Biochemist: The target is a phage baseplate plug family protein from Desulfovibrio: MLELPLEATVNQEFLVTLGEQDCTVALYQRGAGMYLDLRVGGVTVCQGAICQPGIGIIQAATDTFEGQLYMLDERSRPDQQQAPQWTGLGTRWRLYWLTPEEVDEVETANFEAALNG

The starting nanobody, numbered sequentially, is: EVQLVESGGGLVQAGDSLRLSCTASGRSVSNDIVAWFRQAPGKEREFVSVIYLRSGRTDYADSVRGRFSISADSAKNTVYLQMNSLKPEDTAVYYCAVGPLFANGPVVDPRSYLHWGQGTQVTVSS

Structural biologist: Every structure and effect on binding here is a computed prediction, not a measurement.

Biochemist: The binder's Ile33 grazes the target's Asn110, and its Pro100 rests on Gly54 and Ile55. What's the likely effect of I33N+P100S?

Structural biologist: Likely a large loss in binding, with no reliable pose. Both replacements are polar and may unsettle their loops, but I can't separate them.

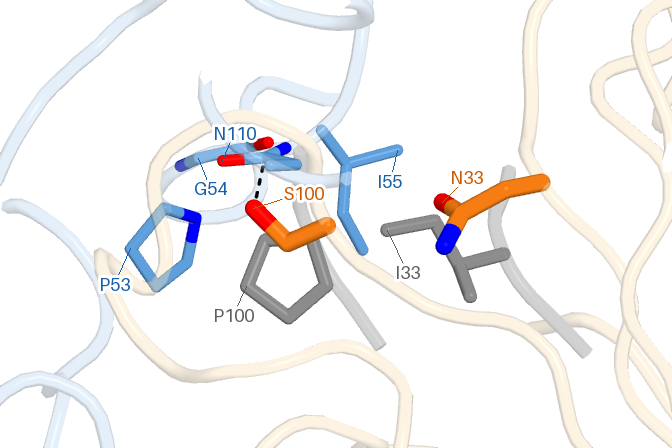
I33N+P100S near the target's Gly54, Ile55 and Asn110, with old side chains gray, new ones orange and target residues blue. The close-ups each come from a single predicted structure, whose polar contacts are dashed; only those that persist from model to model count as bonds in the text.

Biochemist: Ser28 brushes the target's Gln59, while Phe102 lies against its Tyr70, Leu72, Leu98 and Val106. Does binding survive S28R+F102Y intact?

Structural biologist: No, it's predicted to weaken sharply, and the placement becomes uncertain. That greasy patch may resent a hydroxyl, though Arg28 could also be responsible.

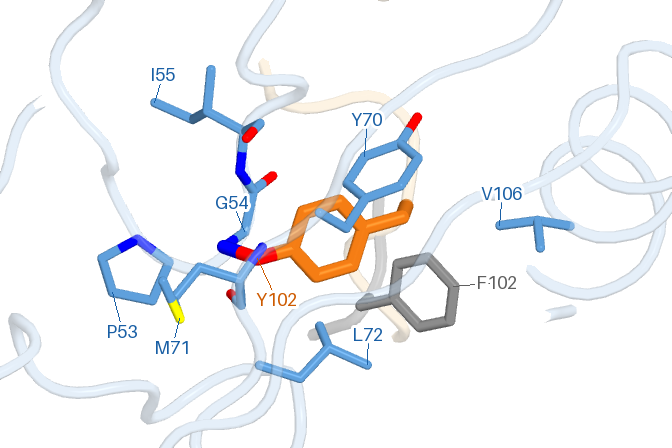
F102Y beside the target's Tyr70, Leu72 and Val106.

Biochemist: F102W+V108T changes that same Phe102, plus a valine just reaching the target's Leu115. Does it leave affinity intact?

Structural biologist: Predicted affinity actually increases, so this becomes the parent, our running best. Trp102 keeps the patch, adds the target's Met1 and Tyr96, and forms a backbone hydrogen bond with Gly54. Thr108 makes no lasting contact. The broader ring may help, but it isn't tested alone.

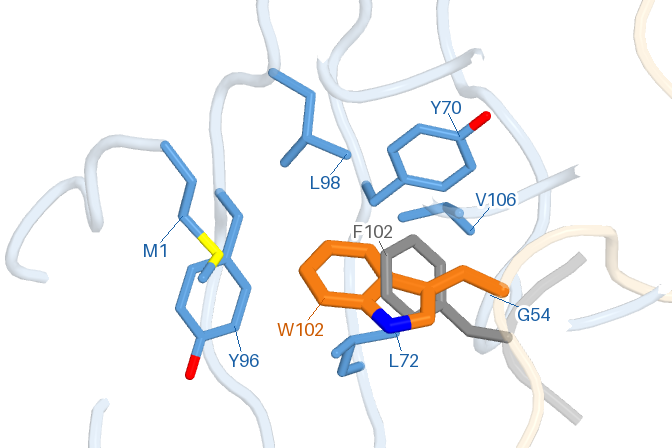
F102W among the target's Met1, Tyr70, Leu72 and Tyr96.

Biochemist: Tyr52 lies against the target's Glu107, Asn110 and Phe111, hydrogen-bonding to Asn110, and Trp102 covers the patch. Up, down or flat after Y52F+W102F?

Structural biologist: Far down, by prediction. Phe52 loses the hydrogen bond and Glu107, Phe102 loses Met1 and Tyr96, and the binder's Arg57 drops its salt bridge to Glu107. Together, those losses may be too much for this parent.

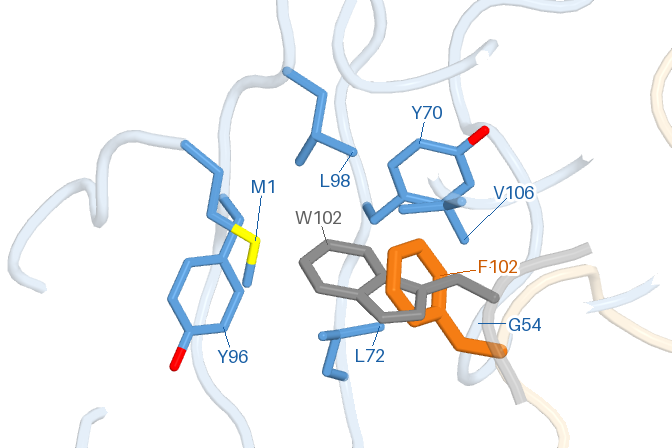
W102F facing the target's Met1, Tyr70 and Tyr96.

Biochemist: Leu101 touches the target's Glu107, and its backbone hydrogen-bonds to Gly54 and Asn110. What's the likely effect of Y52F+L101P, which also removes Tyr52's hydroxyl?

Structural biologist: Likely a heavy loss, with no convincing complex. Proline has no backbone NH to donate, so it could disrupt that bonding.

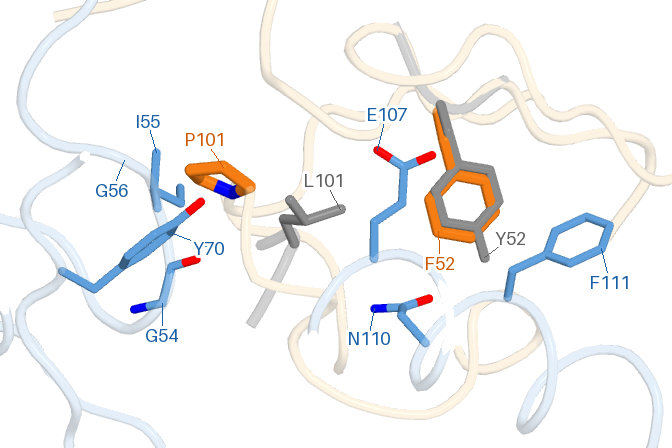
Y52F+L101P overlaid on the parent's pose, near the target's Gly54, Glu107 and Asn110.

Biochemist: Val34 and Leu53 make no consistent target contact, unlike Trp102 on its patch. Does binding survive V34M+L53W+W102F?

Structural biologist: No, it's expected to weaken greatly. Met34 and Trp53 still don't engage. Phe102 gives up the target's Met1, Tyr96 and Gly54, and Arg57 again loses its bridge to Glu107. The added bulk might shift the loops indirectly.

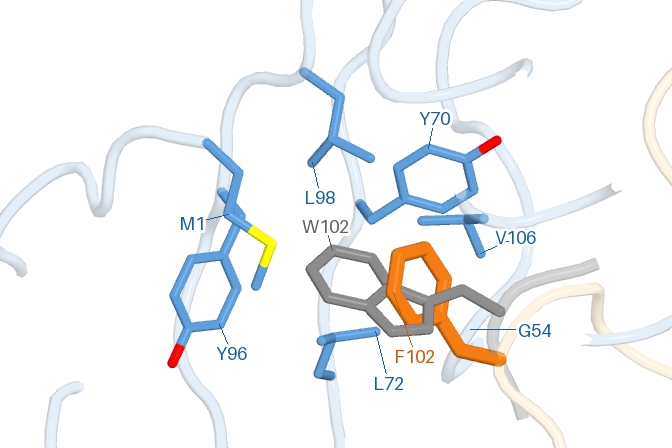
W102F with the target's Gly54, Leu72 and Tyr96.

Biochemist: L101P+W102F changes both neighbors that bond to the target's Gly54 backbone. Is affinity left intact?

Structural biologist: No, predicted affinity drops steeply, and no pose is dependable. Both Pro101 mutants behave this way, which casts suspicion on the proline without isolating it.

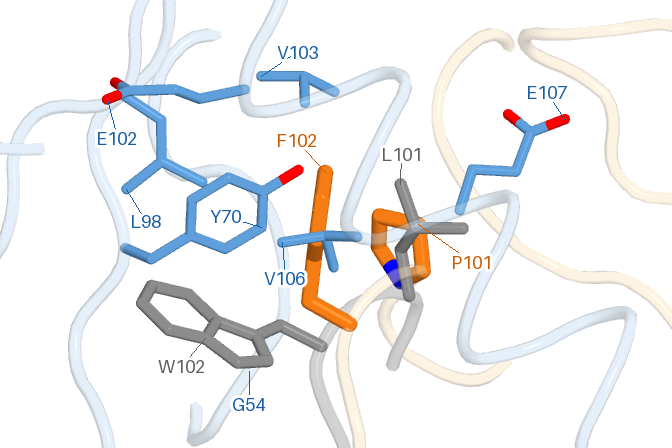
L101P+W102F overlaid on the parent's pose, by the target's Gly54, Tyr70 and Val106.

Biochemist: Tyr52 sits on the target's Asn110 and Phe111. Arg54 touches its Val103, hydrogen-bonds to its Pro100 backbone and pairs with Asp104. Up, down or flat after Y52W+R54L?

Structural biologist: Well down, in a prediction with no settled pose. Leucine can't complement the acidic helix, and tryptophan may crowd it.

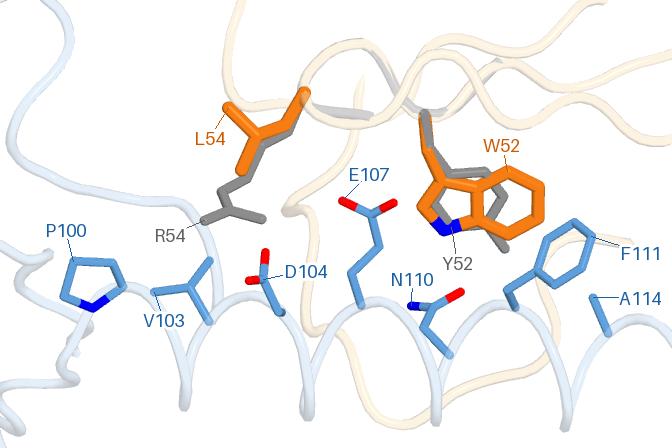
Y52W+R54L overlaid on the parent's pose, along the target's Asp104, Glu107 and Phe111.

Biochemist: Leu101 spans the target's Gly54, Glu107 and Asn110, and Val107 rests on its Ala114. What's the likely effect of L101F+V107T?

Structural biologist: Likely a major loss, leaving the docking unclear. A rigid ring may not fit leucine's space, and threonine makes a nonpolar contact more polar.

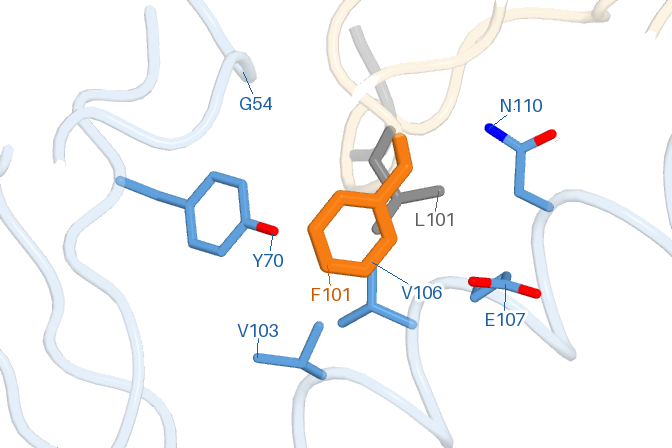
L101F overlaid on the parent's pose, between the target's Gly54 and Glu107.

Biochemist: Arg57 pairs with the target's Glu107, hydrogen-bonds to Thr108 and leans on Phe111. Our Pro100 and Leu101 both meet its Gly54. Does binding survive R57K+P100W+L101W?

Structural biologist: No, computed binding falls badly, with no credible arrangement. Two tryptophans probably overfill the space, and lysine keeps the charge but offers fewer hydrogen bonds.

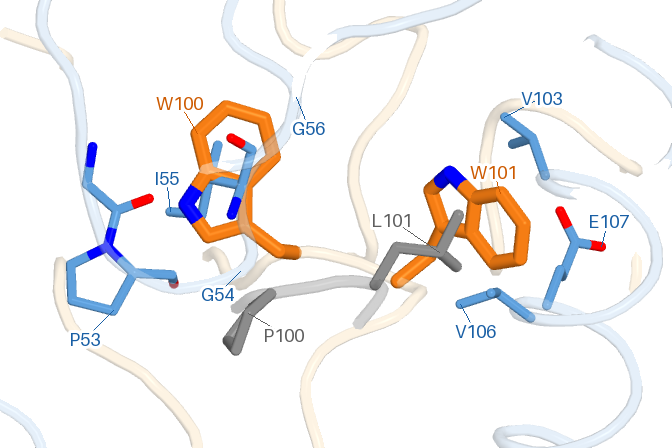
P100W+L101W overlaid on the parent's pose, near the target's Gly54, Ile55 and Val106.

Biochemist: Asp59 skims the target's Phe111, Ala114 and Leu115, and our Pro100 sits on Gly54. Does D59T+P100G leave affinity intact?

Structural biologist: Affinity is predicted to rise, and both mutations carry forward. Thr59 skims the same residues, while Gly100 only brushes Gly54, Ile55 and Asn110. The contacts don't explain the gain. Perhaps removing a charge beside nonpolar residues helps, or glycine lets the loop relax.

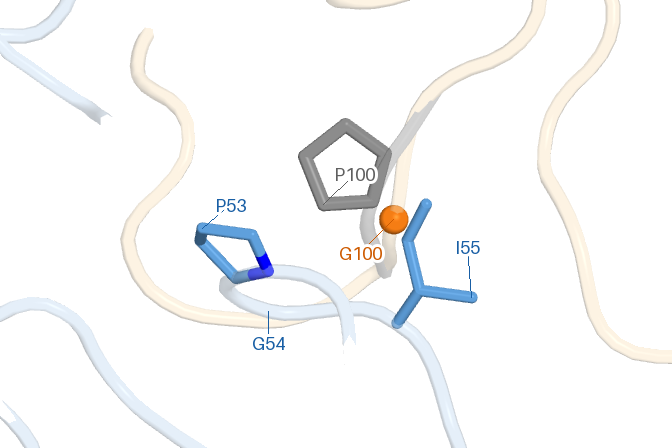
P100G beside the target's Pro53, Gly54 and Ile55.

Biochemist: Asn31 hydrogen-bonds to the target's Ile58 backbone, Asp32 grazes Ile55, and Arg54 meets Val103 and Asp104. Up, down or flat after N31Y+D32Y+R54Y?

Structural biologist: Predicted far down, without a trustworthy pose. Three bulky rings replace polar side chains, and losing arginine's salt bridge may again contribute.

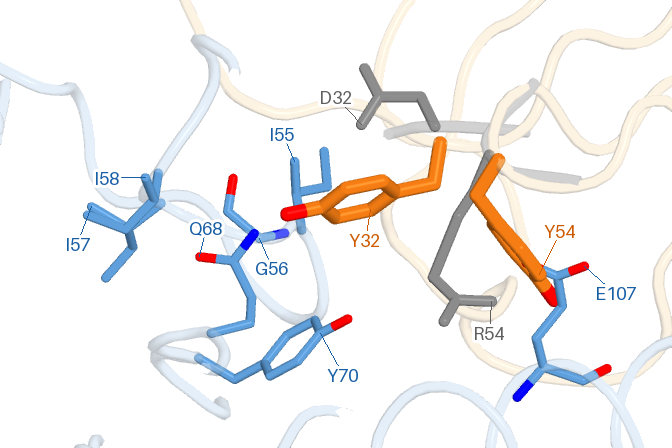
D32Y+R54Y overlaid on the parent's pose, near the target's Ile55, Ile58 and Glu107.

Biochemist: Val29 has no stable target contact, Tyr52 still hydrogen-bonds to the target's Asn110, and Trp102 covers the patch. What's the likely effect of V29I+Y52F+W102F?

Structural biologist: Likely a gain, making this the parent. Ile29 just reaches the target's Gln59, Phe52 keeps Glu107, Asn110 and Phe111 without the hydrogen bond, and Phe102 holds the patch's core and Gly54. Arg57 gains a bridge to Asp104, and our Asn104 meets Pro78. Y52F+W102F fared poorly earlier, so its effect apparently depends on Ile29, Thr59 or Gly100.

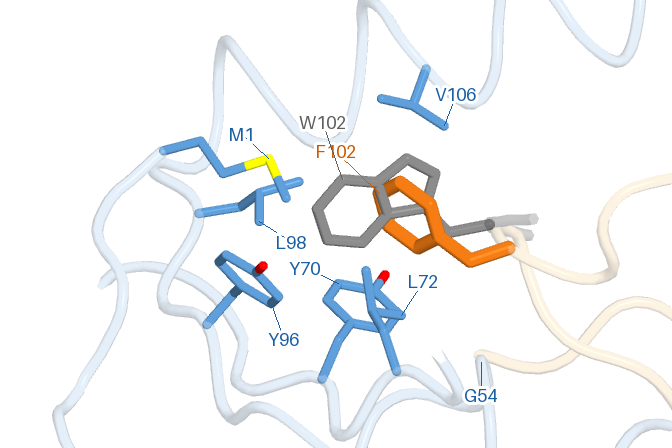
W102F against the target's Gly54, Tyr70, Leu72 and Leu98.

Biochemist: Ile29 brushes the target's Gln59, Ser55 hydrogen-bonds to Glu107, and Asn104 touches Pro78. Does binding survive I29S+S55I+N104D?

Structural biologist: No, it weakens greatly in the prediction. Ser29 touches Gln59, Ile55 meets Glu107 through packing and a backbone bond, and our Asp104 reaches Ser76 and Pro78. But Arg27, Ser30 and Asn31 in the binder's CDR1 loop each lose a hydrogen bond, suggesting that Ile29 supports that loop.

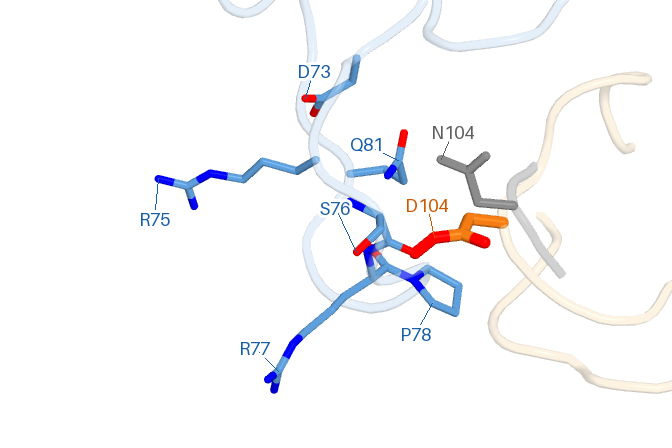
N104D near the target's Ser76, Arg77 and Pro78.

Biochemist: Asn31 bonds to the target's Ile58 and Gln59 backbones, and Ala103 lightly touches Pro78 and Gln81. Does N31S+A103P leave affinity intact?

Structural biologist: No, predicted affinity drops, though less severely than in the other losses. Pro103 sits more firmly on both residues, but Ser31 keeps only a bond from its backbone to Gln59. Serine may be too short to replace the amide.

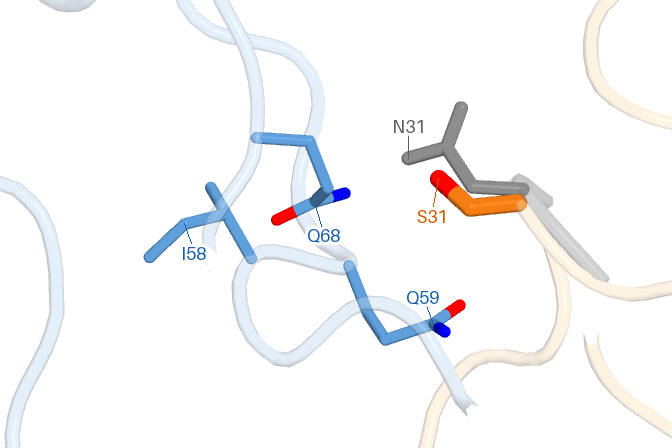
N31S beside the target's Ile58 and Gln59.

Biochemist: Gly100 grazes the target's Gly54 and Ile55, and Val107 its Asn110 and Ala114. Up, down or flat after G100L+V107I?

Structural biologist: Sharply down, as modelled. Leu100 contacts Gly54, Pro78 and Gln81, and Ile107 rests on Ala114. Yet Ser30 and Asn31 lose hydrogen bonds, and Arg57 loses the target's Asp104. The extra bulk may push the binder out of register.

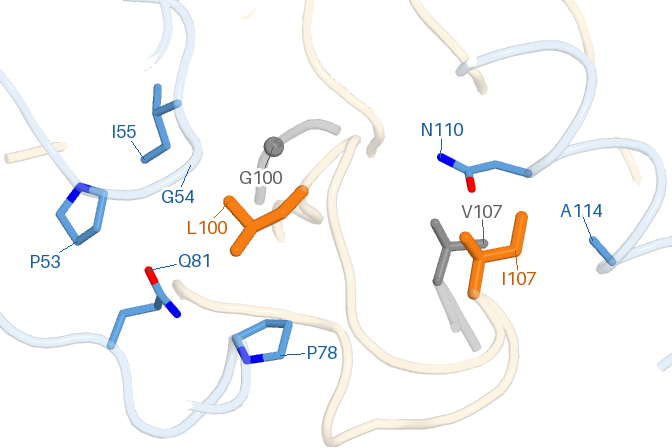
G100L+V107I near the target's Gly54, Pro78 and Ala114.

Biochemist: Arg57 engages the target's Asp104, Glu107, Thr108 and Phe111, while Ala103 skims Pro78 and Gln81. What's the likely effect of R57W+A103L?

Structural biologist: Likely a large loss, with the pose unresolved. Tryptophan can't make either salt bridge, though Leu103 may share the blame.

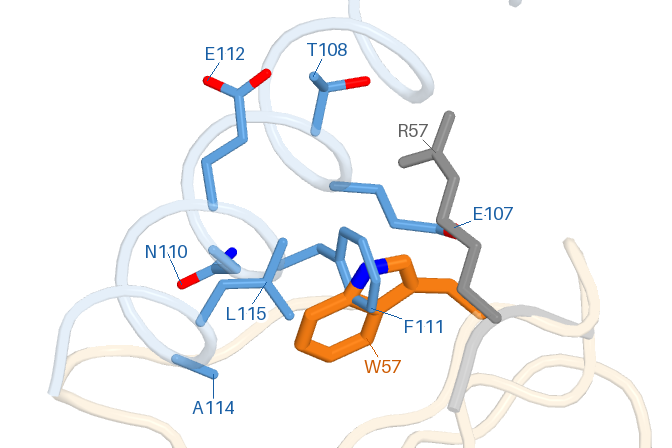
R57W overlaid on the parent's pose, by the target's Glu107, Thr108 and Phe111.

Biochemist: Ser55 bonds to the target's Glu107, Gly100 brushes Gly54 and Ile55, and Asn104 touches Pro78. Does binding survive S55L+G100Y+N104R?

Structural biologist: No, it's predicted to weaken drastically, with no clear placement. All three side chains grow, so crowding is plausible, and leucine lacks serine's hydroxyl.

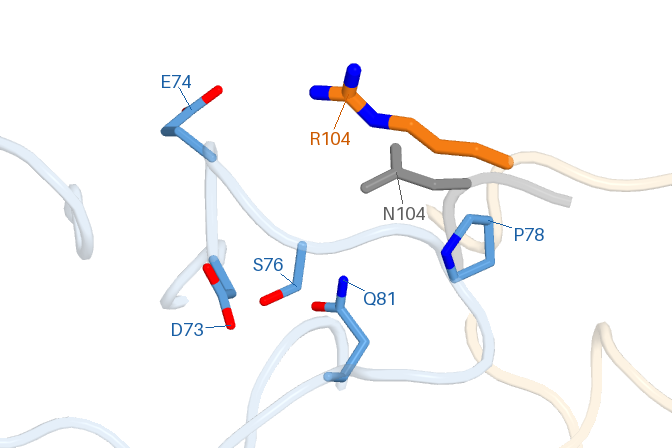
N104R near the target's Asp73, Ser76 and Pro78.

Biochemist: Which design is best overall?

Structural biologist: The one carrying V29I+Y52F+D59T+P100G+V108T, with position 102 back to phenylalanine. It has a confidently modelled interface and far better predicted binding than the start: EVQLVESGGGLVQAGDSLRLSCTASGRSISNDIVAWFRQAPGKEREFVSVIFLRSGRTTYADSVRGRFSISADSAKNTVYLQMNSLKPEDTAVYYCAVGGLFANGPVTDPRSYLHWGQGTQVTVSS

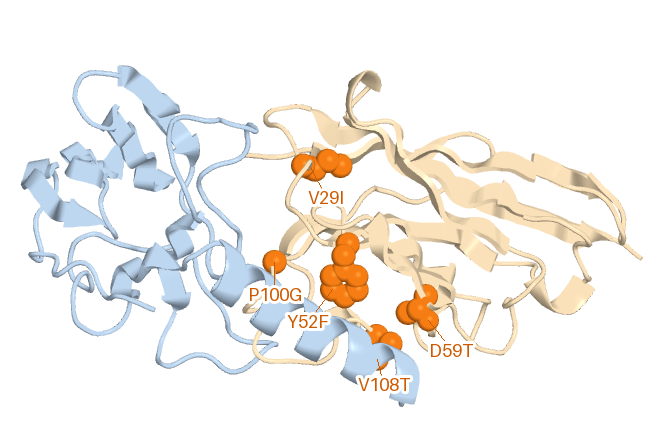
The final complex, with the target pale blue, the binder pale orange and side chains differing from the start as orange spheres.

Biochemist: So what does this target want?

Structural biologist: The predictions favor phenylalanine or tryptophan at binder position 102, on the target's Tyr70, Leu72, Leu98 and Val106, with Leu101 alongside bonding to the Gly54 backbone. The target's acidic Asp104 and Glu107 suit the binder's Arg54 and Arg57, supported by Ser55's hydroxyl. Position 52 takes phenylalanine or tyrosine against the target's Phe111, depending on context. The binder's Arg27, Ser30 and Asn31 supply hydrogen bonds around the target's Gln52, Ile58 and Gln59, and Gly100 with Thr59 does well as a pair.

They disfavor bulk at binder position 100, proline or aromatic rings at 101, and replacing either CDR2 arginine. Every mutation came with others, though, so these preferences remain inferences.